Substitutions in a minibinder against a DUF1905 domain-containing protein

The binder covers a patch of strands and neighbouring loops on a DUF1905 domain-containing protein from the Terrabacteria group. This surface mixes nonpolar side chains, glycines and charged residues.

Target sequence: MSKVYEFETLIHPVPDKGGAYIIFPYDIREEFGKGRVKVHARFDCHPYDGSIVNMGVKDEAGNICYIIGVQKAIRAAIGKQAGDRVQVTIQERME

Starting binder sequence: KKAMIELFEELLKEMKNPSLKRELEEAKNKFLEAIEKGEVTDSIYNEAFYSLLRFNSLVDEEENQ

Predicted starting complex, target first:
């Protein structure tokens, strides 16, 4: 049984590069017991099967921020870019 | 730095395409070399960060086959 997470968040740029990501606002070690989690994601209404990872991003308090990449094709499909807010749905994929 | 190294190693374990695996190993080694020399510039960090996002996406695409 997989819990569904829903939240709205900011799309962050990768500095000096063309990539982007969002922060998953929960601790995946606590939620899933692992440091890389394969997920069924939705960015607004656009599905994307990807992985949530730890890449050393920290918040102001020094807490680990887990992230998932938002590919250029997905950003184009939903008409958004880094700096925009996106509605996110996340569910762990078992397969 | 530790989290990124761990992700490099995990992706290398999972990457099946030999050409992409070689590229990923080269990216990891470049980042590790900079760490050993104490010369991790913002540019080197951002390159490694972008590489990891790209390779993570490529590994996921392989596994969705």

The 65-residue binder meets the target with its first and third helices. Every structure and outcome described here is computed, and none is measured. Each trial makes a substitution in the parent, meaning the best design so far.

1. How does predicted affinity change with N64S, near the end of the binder's third helix, where asparagine hydrogen bonds to target R93? It holds steady, and the parent stays. Serine loses the bond and only grazes target D49, which suggests that this terminal contact contributes little.

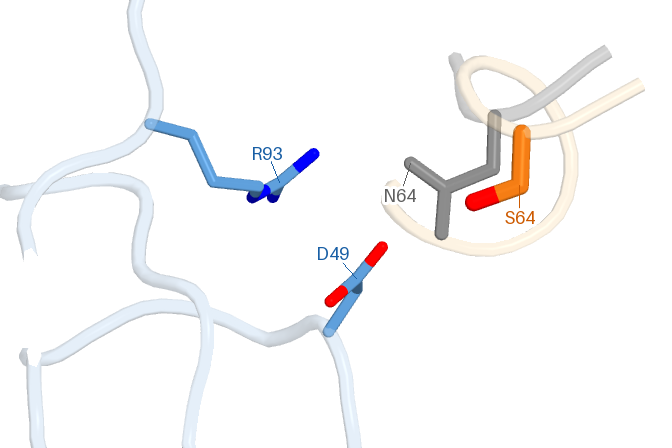
N64S beside target D49 and R93, with the old side chain gray, the new one orange and target residues blue. Each close-up shows one of several predicted models, with close polar atoms joined by dashes; the text counts only contacts that most of the models share.

2. Does E14G, which removes a first-helix glutamate salt-bridged to target R36, strengthen or weaken the modelled complex? It does neither and is not kept. Glycine makes no lasting contact, and binder D60 loses its bridge to target R93, so these charge pairs appear dispensable.

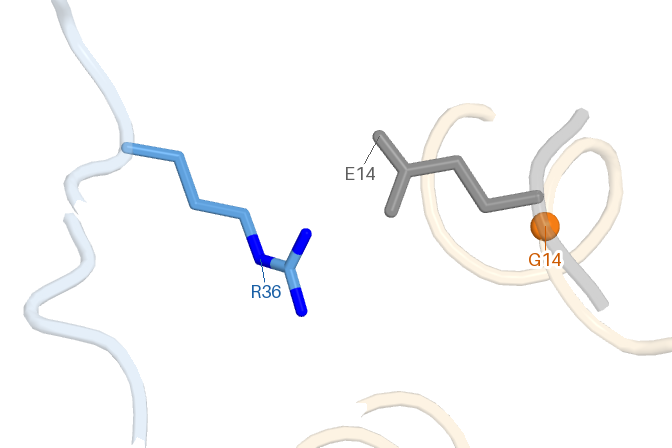
E14G beside target R36.

3. Is the binder improved by E14N, which puts a neutral amide in place of that same partner of target R36? It appears not; predicted binding is unchanged and the parent stays. Asparagine just brushes R36, again suggesting that the position needs no negative charge.

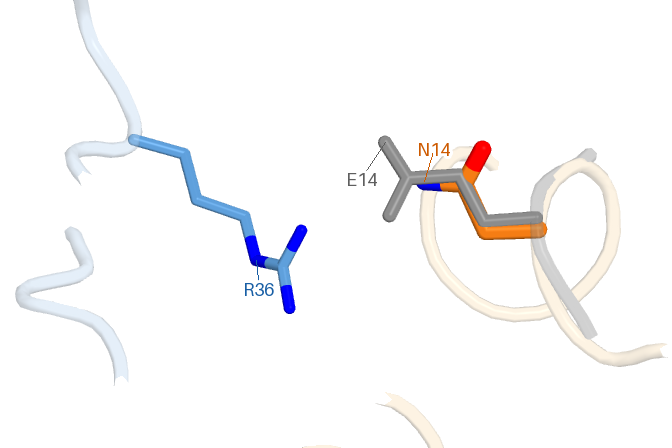
E14N beside target R36.

4. What is the net effect of E63Y, where the third helix's glutamate lies against target K38 and forms a salt bridge? No net effect on binding is predicted, so glutamate stays. Tyrosine contacts target K38 and R93 and hydrogen bonds to target E95. Binder E14 and D60 now pair with K38, so gains and losses may cancel.

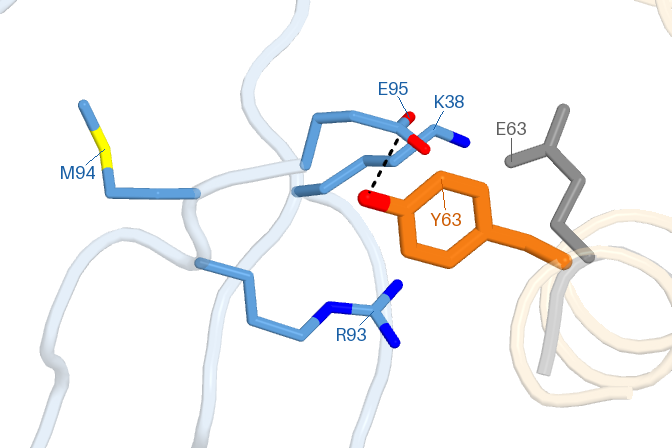
E63Y with target K38, R93, M94 and E95.

5. Binder D60, in the third helix, forms salt bridges with target R36 and R93, touches G50 and hydrogen bonds to S51. What happens to predicted affinity with D60S? It holds steady, and the parent is retained. Serine only skims this site, while binder L53 gains contact with target Y21. The aspartate's bonds may barely repay the cost of taking its charge out of water.

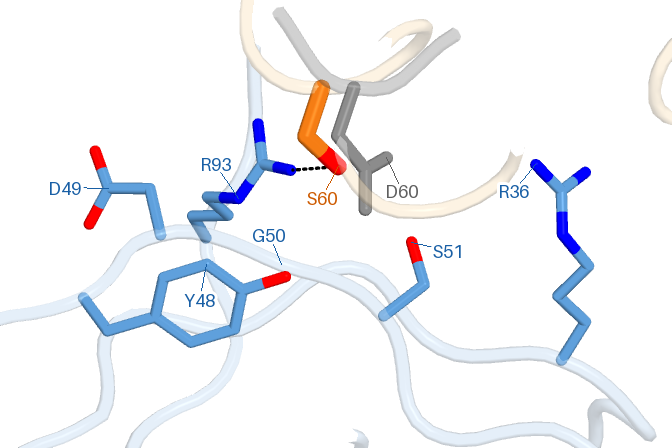
D60S with target R36, D49, G50, S51 and R93.

6. Does L11E, replacing a first-helix leucine that lightly touches target R36, strengthen or weaken the complex? It weakens it greatly in the prediction and is discarded. No reliable binding arrangement emerges, so there are no new contacts to interpret. Leucine may help hold the binder's helices together, a job for which a charged side chain is poorly suited.

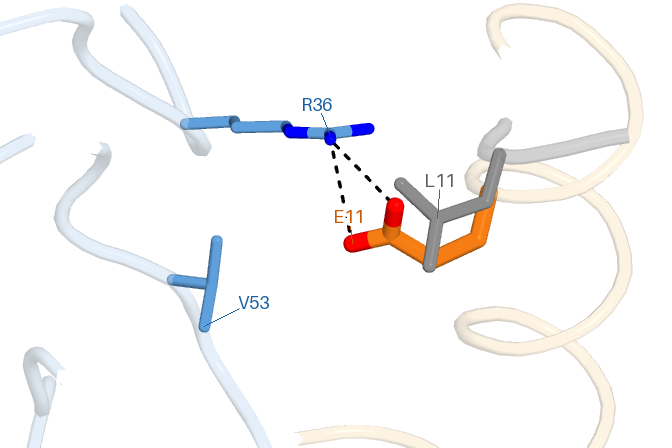
L11E with target R36 and V53.

7. Is the binder improved by L11R, which swaps that leucine beside target R36 for a positive residue? It appears not; predicted binding worsens and leucine stays. Arginine lies against R36, bringing like charges together, and the first helix loses contacts with target V53, N54 and M55. Repulsion may contribute, but since either charge hurts, the position probably needs a nonpolar side chain.

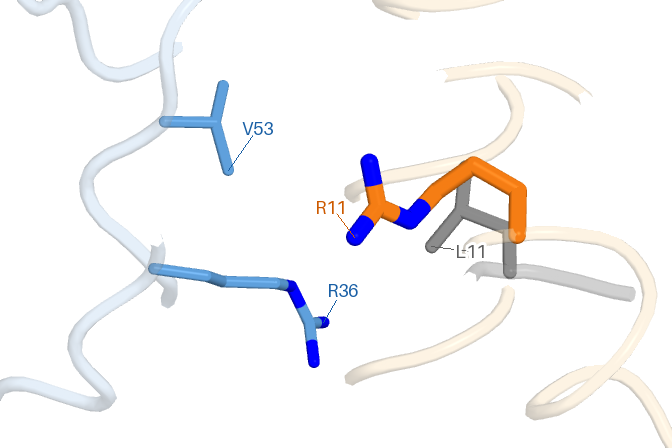
L11R with target R36 and V53.

8. What is the net effect of V59R, at a third-helix valine that grazes target R36? Predicted binding shows no net change, and the parent stands. Arginine hydrogen bonds to target S51 but sits near the positive R36, which loses its bonds to binder N56 and D60. These effects plausibly offset each other.

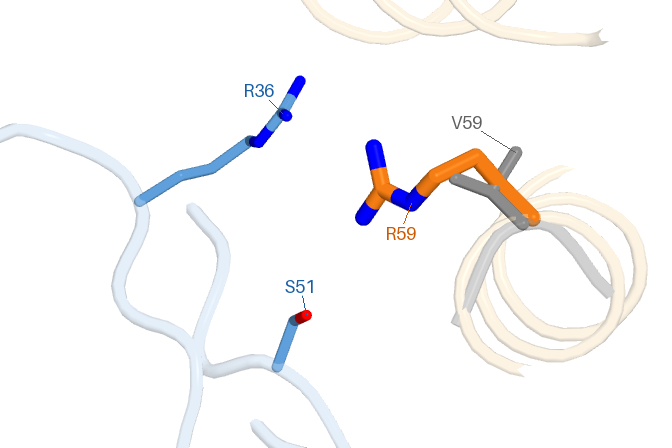
V59R with target R36 and S51.

9. How does predicted affinity respond to L53Y, where the third helix's leucine rests on target M55? It rises, and this design becomes the parent. Tyrosine lies against target V14, G19, G69 and Q71, hydrogen bonding to Q71 and the backbone of target A20. Glycines leave the backbone accessible, which likely suits a flat ring tipped with a hydroxyl.

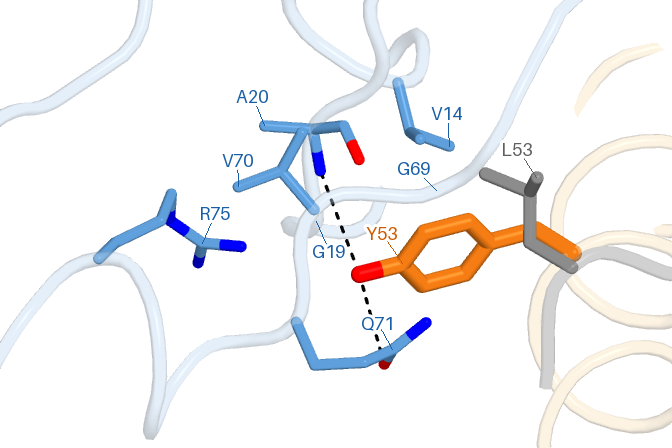
L53Y with target V14, G19, A20, G69 and Q71.

10. Does N64S strengthen or weaken the complex in this parent, where the asparagine only brushes target D49 and R93? It is predicted to do neither and is not kept. Serine has no consistent target contact, as might be expected at the fringe of the interface.

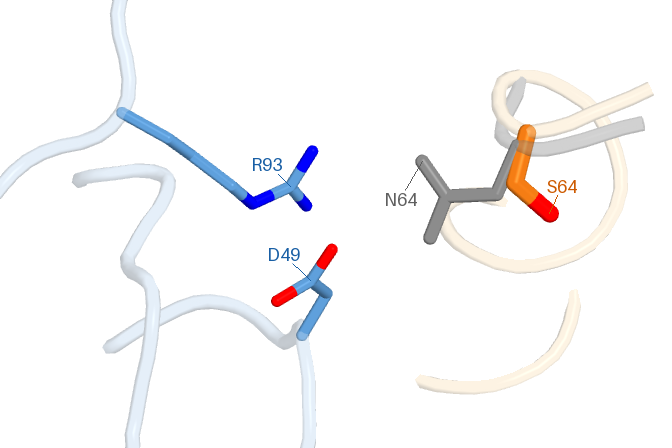
N64S with target D49 and R93.

11. Is the binder improved by S57A, at a third-helix serine in faint contact with target Y48 and Q71? It appears so; predicted binding improves and the substitution is carried forward. Alanine settles against Q71, although binder M4 eases away from target M55. The serine's hydrogen bond to Q71 disappeared with L53Y, so trading its hydroxyl for a small, helix-favoring side chain may explain the gain.

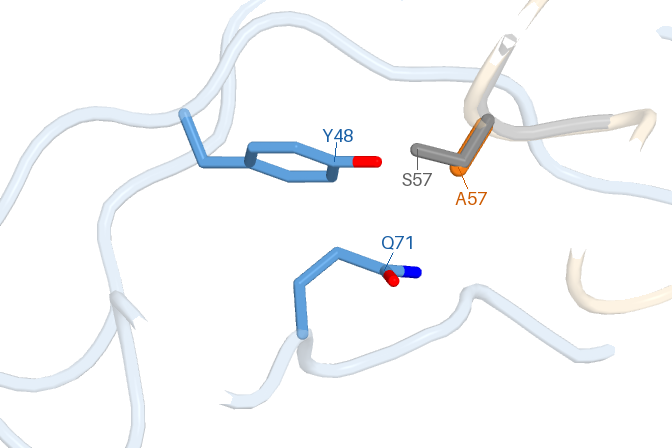
S57A with target Y48 and Q71.

12. What is the net effect of Y50E, where a third-helix tyrosine leans on target loop residues K17 and G18? A net loss in binding is predicted, so tyrosine stays. Glutamate touches target V14 and K17 without forming a salt bridge, and binder Y53 loses its packing against target Q71. A broad ring probably covers this loop better than a carboxylate does.

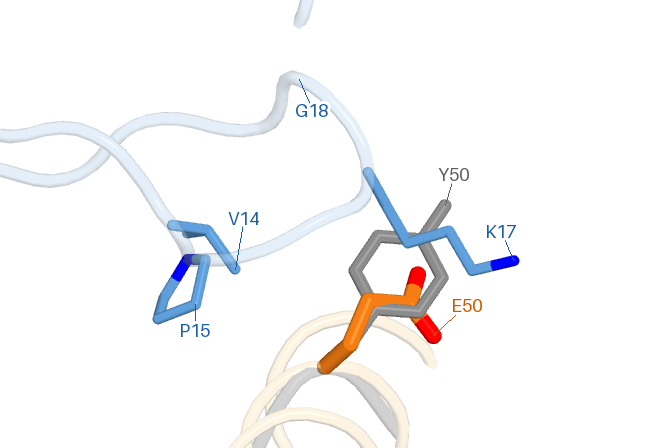
Y50E with target V14, P15, K17 and G18.

13. How does predicted affinity change with N64S now that the asparagine grazes only target D49? It stays level, and the parent is unchanged. Serine again finds no stable partner, so there seems to be little at stake here.

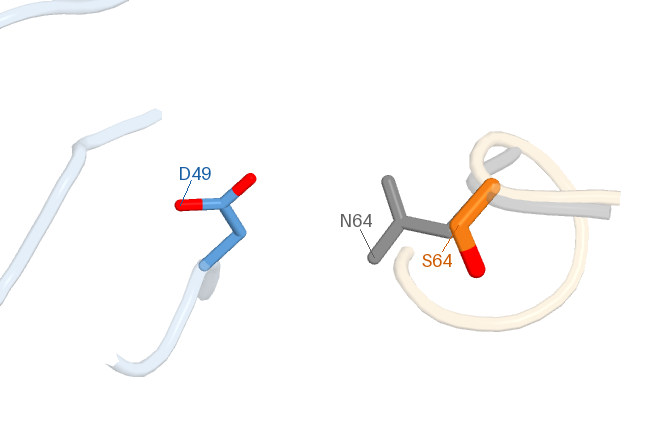
N64S beside target D49.

14. Does E14L strengthen or weaken the complex, given that this glutamate now forms salt bridges with target R36 and K38? It strengthens the modelled complex, giving a new parent. Leucine only skims R36, and binder Y50 gains contact with target V14, which hardly explains the result. Glycine and asparagine removed the charge without benefit in an earlier parent, so leucine's nonpolar bulk or preference for helices may be what helps.

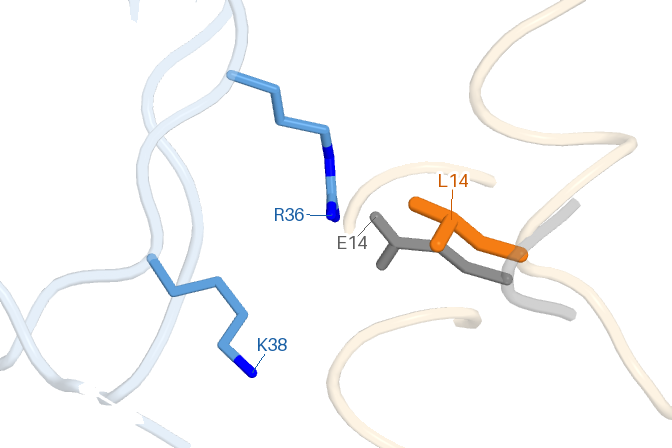
E14L with target R36 and K38.

15. Is the binder improved by M4W, early in the first helix, where methionine just reaches target M55? It appears not; predicted binding worsens and methionine stays. Tryptophan rests on M55 and hydrogen bonds to its backbone, so the contacts do not explain the loss. The bulky ring may be awkward to accommodate.

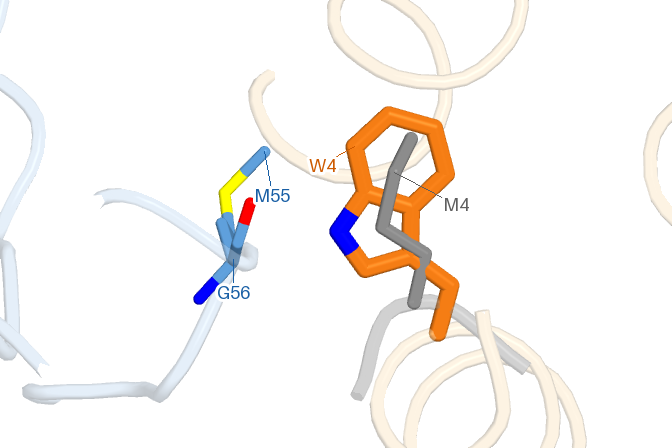
M4W with target M55 and G56.

16. What is the net effect of D60S in this parent, where aspartate pairs with target R36 and R93, touches G50 and hydrogen bonds to S51? None is predicted, and aspartate stays. Serine touches target G50 and hydrogen bonds to R36 and S51, while binder E63 moves its salt bridge from target K38 to R36. This polar network seems able to rearrange at little cost.

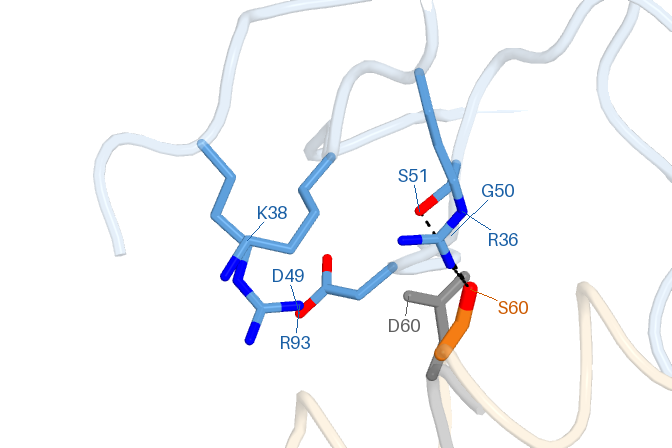
D60S with target R36, K38, G50, S51 and R93.

17. Binder Y53 lies against target V14, G19, G69 and Q71 and hydrogen bonds to the A20 backbone. What happens to predicted affinity when Y53L restores the original leucine? It falls, so tyrosine is retained. Leucine contacts target Y21 and M55 instead and cannot make the hydrogen bond, supporting the inference that tyrosine's reach and hydroxyl suit this site.

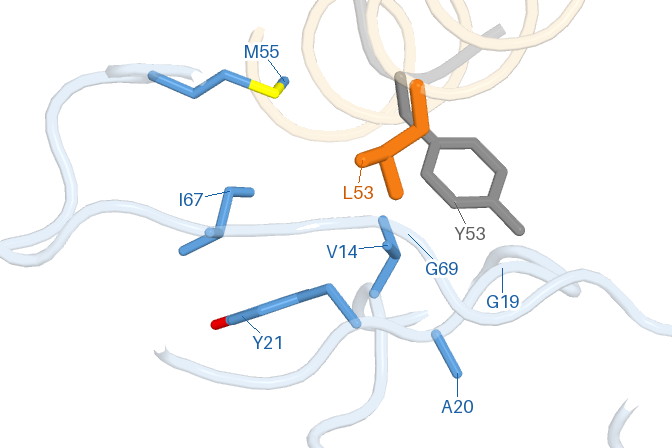
Y53L with target V14, G19, A20, Y21, M55 and G69.

The best design combines L53Y, S57A and E14L, and is predicted to bind far better than the starting design, with a confidently modelled interface.

Final binder sequence: KKAMIELFEELLKLMKNPSLKRELEEAKNKFLEAIEKGEVTDSIYNEAFYSLYRFNALVDEEENQ

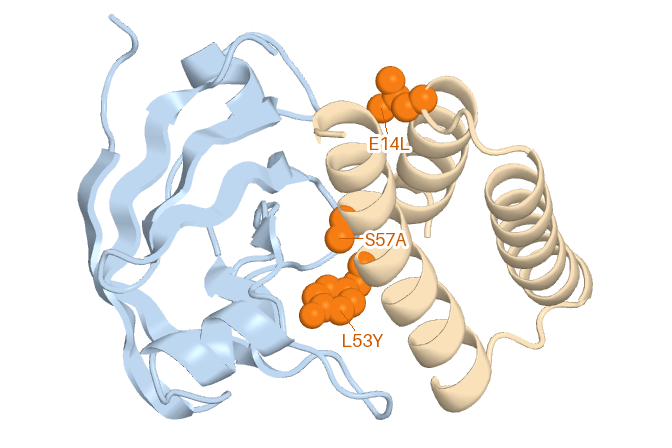
The whole final complex, with the target pale blue, the binder pale orange and side chains that differ from the start as orange spheres.

What does this target want from a binder? The predictions favor aromatic side chains along the third helix. Binder Y53 reaches the glycine-rich surface and backbone around target A20, and binder Y50 covers the loop at target V14 and K17, while a small alanine at binder position 57 does better than serine. Binder F49, L52 and L7 cover the nonpolar patch around target M55, and binder N56 hydrogen bonds to target R36 and S51, though no trial varies these positions.

On the first helix, the predictions favor leucine at positions 11 and 14, even beside the positive target R36. Binder D60 and E63 supply salt bridges but tolerate the neutral replacements tried, and positions 59 and 64 are also forgiving. The changes to avoid are either charge at binder position 11, glutamate at 50, leucine at 53 and tryptophan at 4.